# Shaping a minibinder for SlyA

A lone tryptophan, set in a helix, marks the site considered here on SlyA, a transcriptional regulator from Solirubrobacterales. The site also includes small helical side chains, scattered charges and a C-terminal loop rich in proline and arginine.

The target sequence is: MGAVATTSKVAGGHGQRPECLTSDLGWLLSNASYALAGEIAQAFGPLGISPRGFHVLEAAAFDGGHTQSELAEMVGLDKTTMVVTVDALEAAGLAERRPSETDRRARVIEVTDAGREKIAEARAVIKAVQADVLGSLPPEQAEALLETLATLVGDRLSERIQCSPPLRRRQPR

The starting binder, of 69 residues and three helices, is: GKEEVIEEFREYLKEEGLSDELIEELAEEFREYLKVMMAYYGFPDDNEEELEKLANDFITYFVGYYIHQ

Predicted structure:
Amino acid sequence: MGAVATTSKVAGGHGQRPECLTSDLGWLLSNASYALAGEIAQAFGPLGISPRGFHVLEAAAFDGGHTQSELAEMVGLDKTTMVVTVDALEAAGLAERRPSETDRRARVIEVTDAGREKIAEARAVIKAVQADVLGSLPPEQAEALLETLATLVGDRLSERIQCSPPLRRRQPR
Amino acid sequence: GKEEVIEEFREYLKEEGLSDELIEELAEEFREYLKVMMAYYGFPDDNEEELEKLANDFITYFVGYYIHQ
């Protein structure tokens, strides 16, 4: 297994990373997000619910009365994936389908008491992982980091620009 | 599926002129990235739209150094 001699591996650099990358906001955010996602996914293993299941459950608990189509739009899942996810939540007793109050033909997703307990449990897991990660920093620095990112996301970076991705469905040859 | 997206990823890097050794190393890193992110987001292996988004993110933020020097 010959290493690529002069180039860094993506995740665990061989040699020093260029200084321009460690001052690149996009690179920093993406690398932090990827590392954190791995820790959260690992921590979710014992919960018996995936992070996707948690996000769907949390969205269903917010305001209540959402259809599967509305939930799919809220969390960014296609309709087929949402059906499978809700089926699993219902089988686990965390959510159930019931008729809408405003349209008896429409079905809404209601979170059960067990589902609410699972949400609280998952939130505690995420909070614990986050606290451990931020605990490597001085407290004032960790607090400033969260406040600054929340400000950026909620204001200057609150809208998405559509771009042509590098890799997309290629035309048949 | 997942293997199809990984193969498209290899083809893209080959067209960009990367060596076979670097392509295979980056493809293995990309496979691990997909494993982590699919577990985190909880989406199925055959969701090509989400897999393609992940591939483009990986290219942009983790591979771009090798391509855009």

Every structure and outcome below is computed, and none is measured. Each variant is built on the incumbent, the best design so far, and compared with it. Edited residues always belong to the binder. The starting design has no reliably predicted placement on the target.

## The binder's second and third helices

Problem: What does proline in place of Tyr65, in the third helix, do?

Solution: The edit is predicted to be tolerated, with essentially no change, and the starting design remains the incumbent. Proline usually disrupts helices, but neither design docks convincingly, so the tie says little about this position.

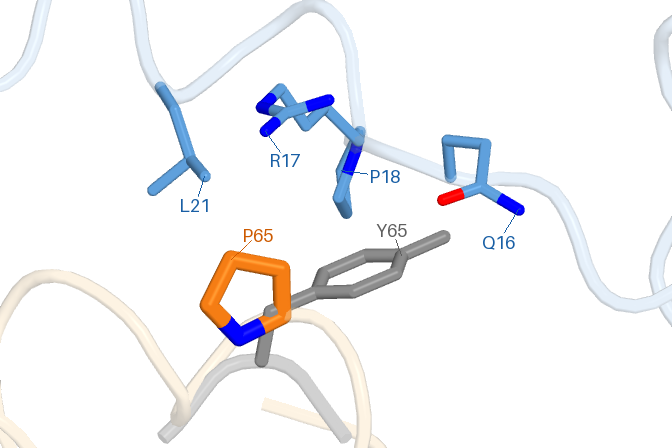
Proline in place of Tyr65 near target Gln16, Arg17, Pro18 and Leu21, with old side chains gray, new ones orange and target residues blue in these close-ups. Only one of the repeated predictions is pictured each time, with dashes for its possible hydrogen bonds; the text counts only contacts that most of the models share.

Problem: How does the binder fare with arginine in place of Ala39, in the second helix, and tyrosine in place of Phe43, in the following loop?

Solution: The pair brings a predicted loss. It adds a positive charge and a hydroxyl, but the placement stays uncertain, leaving no contacts to explain the result.

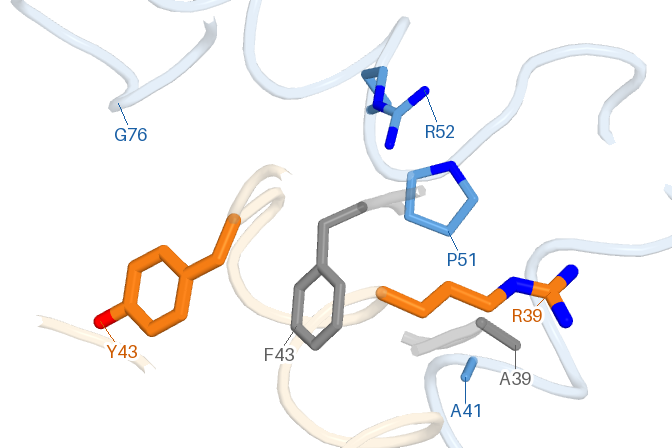
Arginine in place of Ala39 and tyrosine in place of Phe43, with target Ala41, Pro51, Arg52 and Gly76.

Problem: What follows from alanine in place of Glu25 and leucine in place of Tyr33, both in the second helix?

Solution: The predicted effect is negative. Both newcomers suit helices, yet trading away an acid and an aromatic ring yields no dependable interface.

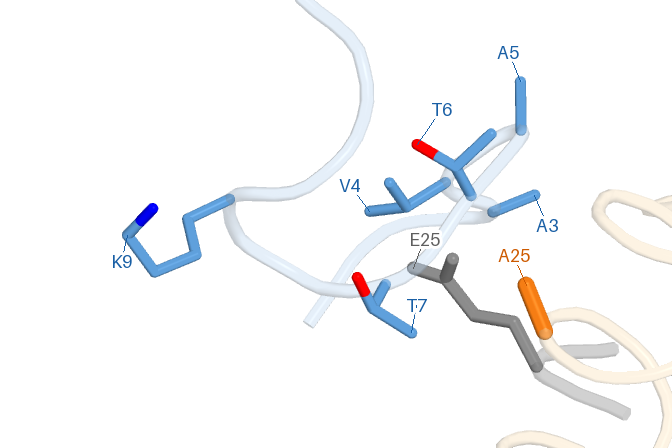
Alanine in place of Glu25, with target Ala3, Val4, Ala5, Thr6, Thr7 and Lys9.

Problem: Suppose arginine in place of Ala39 is combined with two third-helix edits, aspartate in place of Glu48 and tyrosine in place of Phe62. What happens?

Solution: This variant is predicted to impair binding, and its docking remains unresolved. Both variants carrying Arg39 do worse, but the arginine never appears alone and cannot be singled out.

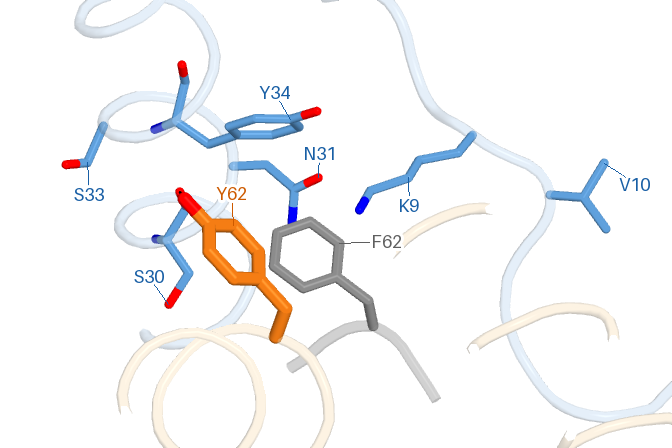
Tyrosine in place of Phe62, with target Lys9, Val10, Ser30, Asn31, Ser33 and Tyr34.

Problem: What about methionine in place of Tyr41, histidine in place of Gly42 and tryptophan in place of Glu48, in and around the loop joining these helices?

Solution: Together they are predicted to be damaging. Losing a flexible glycine might strain the loop, but without a trustworthy complex that is conjecture.

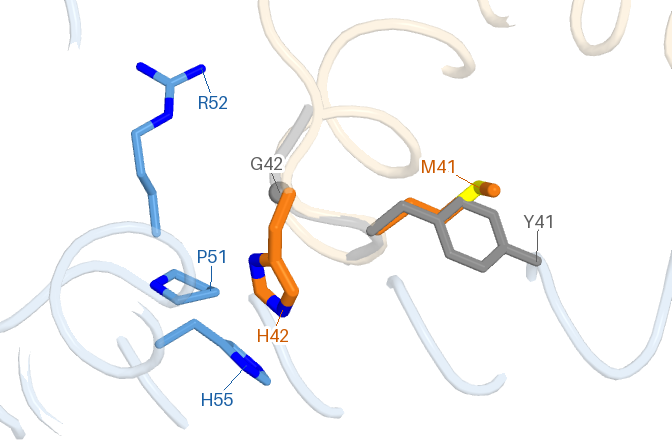
Histidine in place of Gly42 and methionine in place of Tyr41, with target Pro51, Arg52 and His55 and the old binder laid onto the new pose.

Problem: How does the third helix respond to aspartate in place of Glu49 and alanine in place of Gly64?

Solution: The result is a predicted gain, and this variant becomes the incumbent. A credible complex now emerges, in which Asp49 grazes target Arg170 and Ala64 has no lasting target contact. Alanine favors a helix more than glycine does, so it may steady the binder, while aspartate keeps a negative charge near the target's arginines. Neither edit is tested separately.

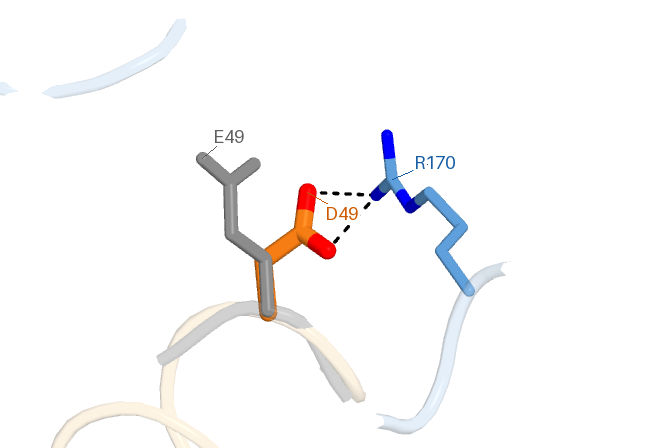
Aspartate in place of Glu49, with target Arg170.

## Around target Arg52 and Tyr34

Problem: What is the effect of aspartate in place of Phe43, in the binder's loop?

Solution: It is predicted to be damaging. Phe43 only brushes target Arg52, and although an acid could in principle pair with that arginine, the variant loses its defined placement. The ring may matter more for supporting the binder's own structure.

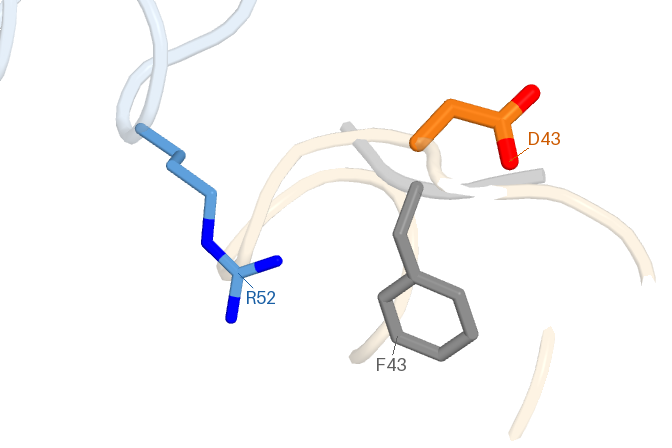
Aspartate in place of Phe43, with target Arg52 and the variant laid onto the earlier design's pose.

Problem: How does asparagine in place of Tyr41, late in the second helix, compare?

Solution: A predicted loss follows. Tyr41 rests against target Arg52, and with asparagine the docking becomes uncertain. An aromatic ring offers arginine a broad surface, on which this incumbent may depend.

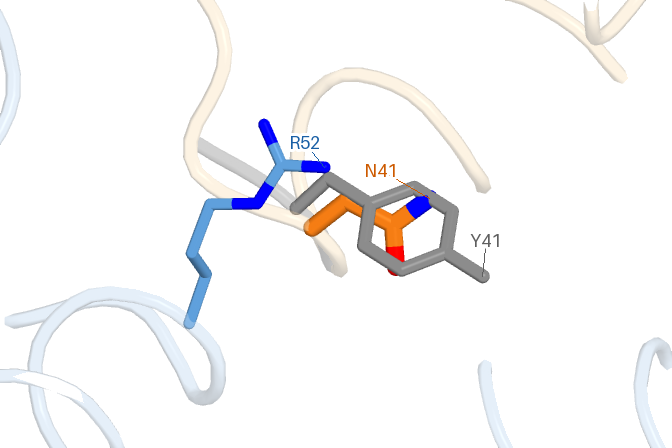
Asparagine in place of Tyr41, with target Arg52 and the variant laid onto the earlier design's pose.

Problem: What comes of aspartate in place of Glu32, midway along the second helix?

Solution: The predicted effect is negative. Glu32 makes only glancing contact with target Thr6 and Tyr34, yet the variant no longer docks reliably. The charge is unchanged, so aspartate's shorter reach or weaker helix preference could be responsible.

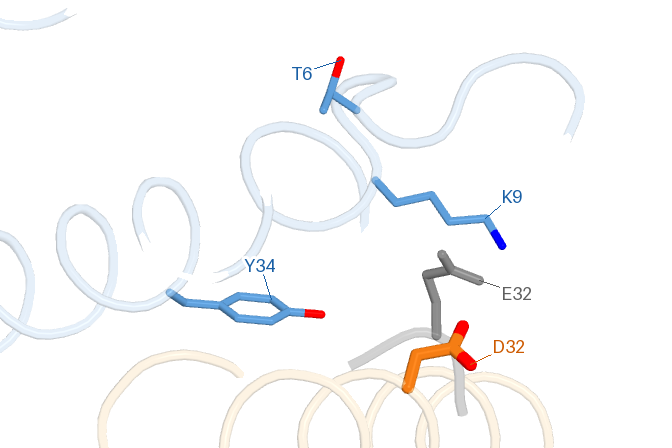
Aspartate in place of Glu32, with target Thr6, Lys9 and Tyr34.

## The target's C-terminal loop and the wider interface

Problem: What happens with phenylalanine in place of both Tyr12, in the first helix, and Asn56, in the third?

Solution: The pair is predicted to impair binding. In the incumbent, Tyr12 lies against target Pro166 and Leu167, while Asn56 contacts target Pro165, Pro166 and Leu167 and hydrogen-bonds to the backbone of that leucine. The variant has no clear placement. Phenylalanine's side chain cannot make that hydrogen bond, a plausible cause, although Tyr12 loses its hydroxyl at the same time.

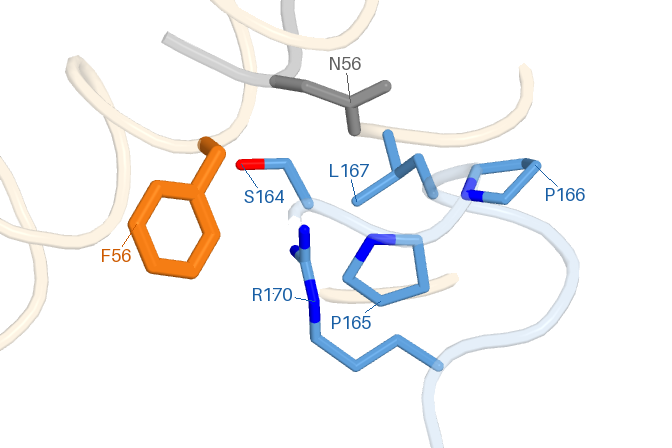
Phenylalanine in place of Asn56, with target Ser164, Pro165, Pro166, Leu167 and Arg170.

Problem: What does isoleucine in place of Val5, in the first helix, achieve?

Solution: The predicted effect is neutral, and the incumbent stays. A faint contact with target Arg169 gives way to one with target Leu167, and the binder shifts. Its Pro44 now meets target Leu77 and Thr81. Its Glu29 leaves target Val10, however, and its Tyr40 loses both the packing against target Pro51 and a backbone hydrogen bond with target Arg52. These changes appear to cancel.

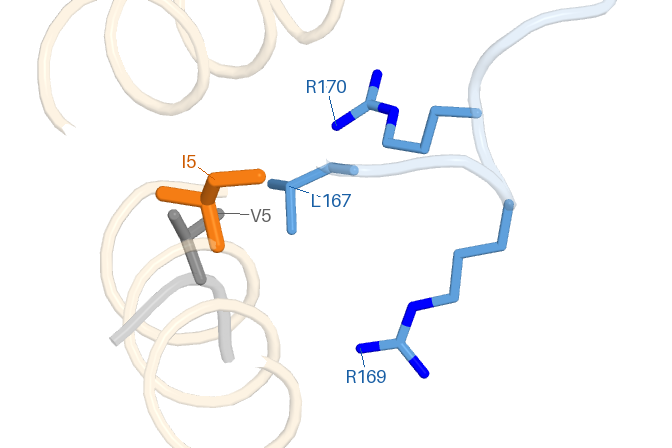
Isoleucine in place of Val5, with target Leu167, Arg169 and Arg170.

Problem: Consider asparagine in place of Tyr41 again, now with leucine in place of Glu52 and asparagine in place of Tyr61, both in the third helix. How does this variant fare?

Solution: It delivers a large predicted gain and becomes the incumbent. Where Glu52 merely skimmed target Leu167, Arg168 and Arg169, Leu52 packs against that last arginine, presumably along its hydrocarbon stem. Asn61 keeps the tyrosine's contact with target Ser30 and adds a hydrogen bond to it, as suits a small polar partner. Asn41 still lies against target Arg52. Elsewhere, binder Asp49 gains a salt bridge with target Arg169, and binder Met37 loses contact with target Ala37.

Asparagine at position 41 is a predicted loss alone, so its companions either outweigh it or change its setting. Their individual shares are unknown.

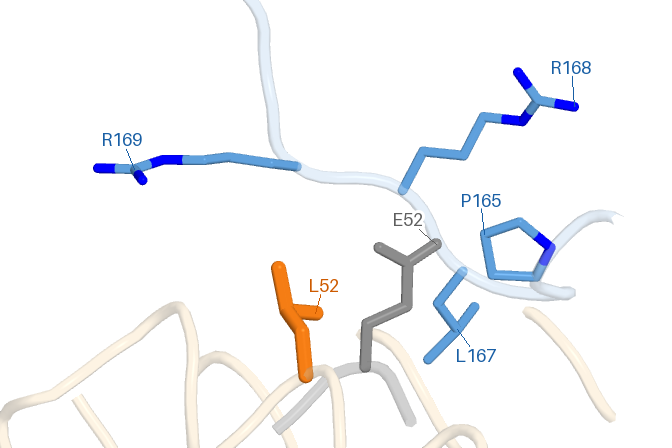
Leucine in place of Glu52, with target Pro165, Leu167, Arg168 and Arg169.

Problem: What results from alanine in place of Val63, in the third helix?

Solution: The edit is predicted to be advantageous and is carried forward in a new incumbent. Neither side chain holds a steady target contact, but binder Leu52 gains packing against target Leu167. The benefit is probably indirect: alanine is smaller and more comfortable in a helix than branched valine, and may let the helix settle better.

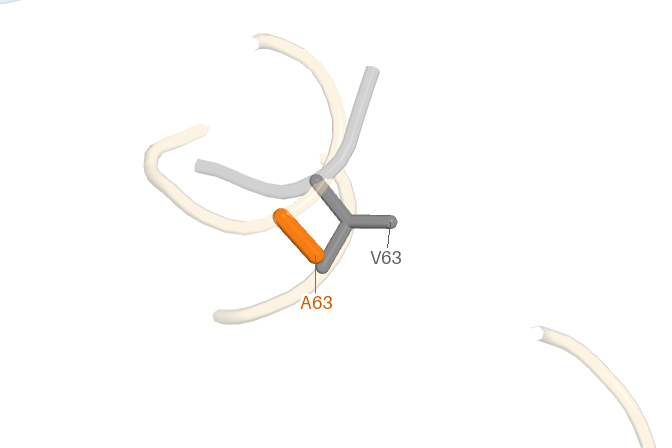
Alanine in place of Val63, with no target residue close enough to be drawn.

Problem: What happens with glutamate in place of Leu52, histidine in place of Lys53 and, at the binder's tail, tyrosine in place of His68?

Solution: The combination is a predicted loss. Leu52 packs along target Leu167, Arg168 and Arg169. Glutamate keeps the first contact, hydrogen-bonds to the backbone of target Arg168 and forms a salt bridge with target Arg169. Meanwhile, the salt bridge from Lys53 to target Asp78 disappears, as the shorter, mostly uncharged histidine finds no steady partner. Position 68 has none before or after. The lost bridge or leucine packing may outweigh the new polar bonds, but the edits cannot be separated.

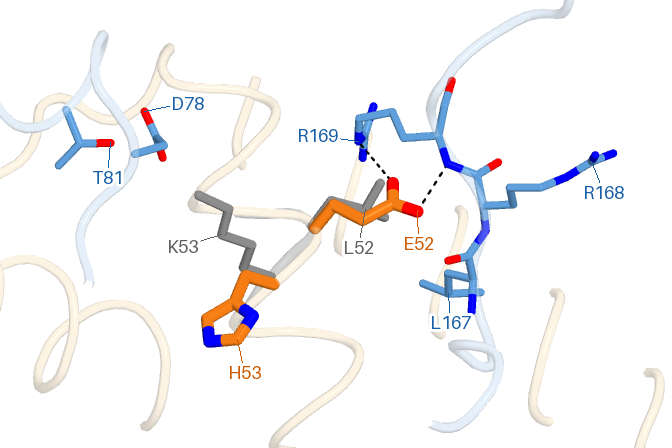
Glutamate in place of Leu52 and histidine in place of Lys53, with target Asp78, Thr81, Leu167, Arg168 and Arg169.

## The target's N-terminal region

Problem: How does the design respond to histidine in place of Glu29, in the second helix, and phenylalanine in place of Tyr66, in the third?

Solution: The predicted effect is strongly negative. Glu29 lightly touches target Met1 and Lys9, whereas Tyr66 both packs against and hydrogen-bonds to target Arg17. The variant cannot be placed with confidence. Phenylalanine keeps the ring but lacks the hydroxyl, which suggests that the hydrogen bond matters, though an acid near target Lys9 is also lost.

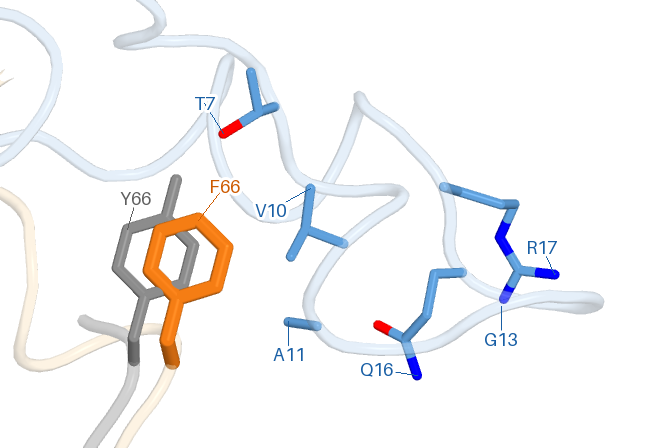
Phenylalanine in place of Tyr66, with target Thr7, Val10, Ala11, Gly13, Gln16 and Arg17.

Problem: What about isoleucine in place of Glu29 and glutamine in place of Tyr66?

Solution: This pair is predicted to impair binding severely. Neither new residue keeps a steady target contact, so the hold on target Arg17 is gone. Binder Tyr65 also loses its hydrogen bond and packing with target Asp24, and binder Leu52 slips off target Leu167. Tyrosine's ring and hydroxyl may be needed together, but both variants at position 66 also remove Glu29, so the cause stays open.

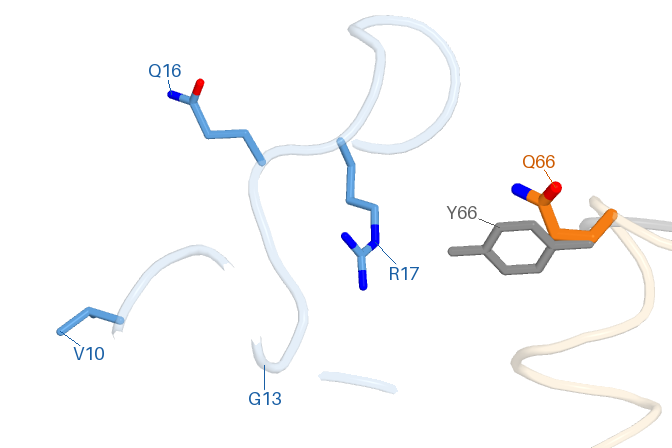
Glutamine in place of Tyr66, with target Val10, Gly13, Gln16 and Arg17.

## The whole interface

The best design is the incumbent that acquired Ala63, and it also carries Asn41, Asp49, Leu52, Asn61 and Ala64. It shows a large predicted gain over the start, with a confidently modelled interface.

Its sequence is: GKEEVIEEFREYLKEEGLSDELIEELAEEFREYLKVMMAYNGFPDDNEDELLKLANDFITNFAAYYIHQ

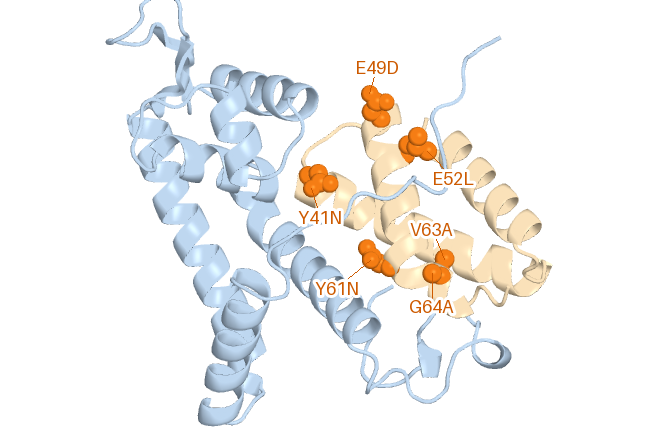
The whole final complex, with the target pale blue, the binder pale orange and side chains that differ from the start as orange spheres.

The predictions favor a binder whose third helix carries most of the interface. At the target's Pro165 to Arg169 loop, they favor nonpolar packing from binder Tyr12, Leu52 and Ile59, with the amide of Asn56 to bond to the backbone. Complementary charges lie nearby: binder Glu48 and Asp49 pair with target Arg169, binder Glu50 with target Arg52, and binder Lys53 with target Asp78.

Aromatic side chains cover much of the rest. Binder Tyr33, Val36 and Phe62 meet target Tyr34, and binder Tyr40 lies across target Ala37, Ile40, Ala41 and Pro51. Binder Tyr65 contacts target Leu21, Asp24 and Trp27, hydrogen-bonding to the aspartate and to the tryptophan's backbone, while binder Tyr66 holds target Arg17. Several of these positions are never varied in a well-placed complex, so their support is structural only.

Away from the contacts, the predictions favor alanine at binder position 63 and, as part of a pair of edits, at 64. Asparagine at 41 and 61 is favored only as tested, together with Leu52. The models argue against aspartate at 32 or 43, and against combinations that remove Asn56, Lys53 or Tyr66 and the polar bonds they make to the target.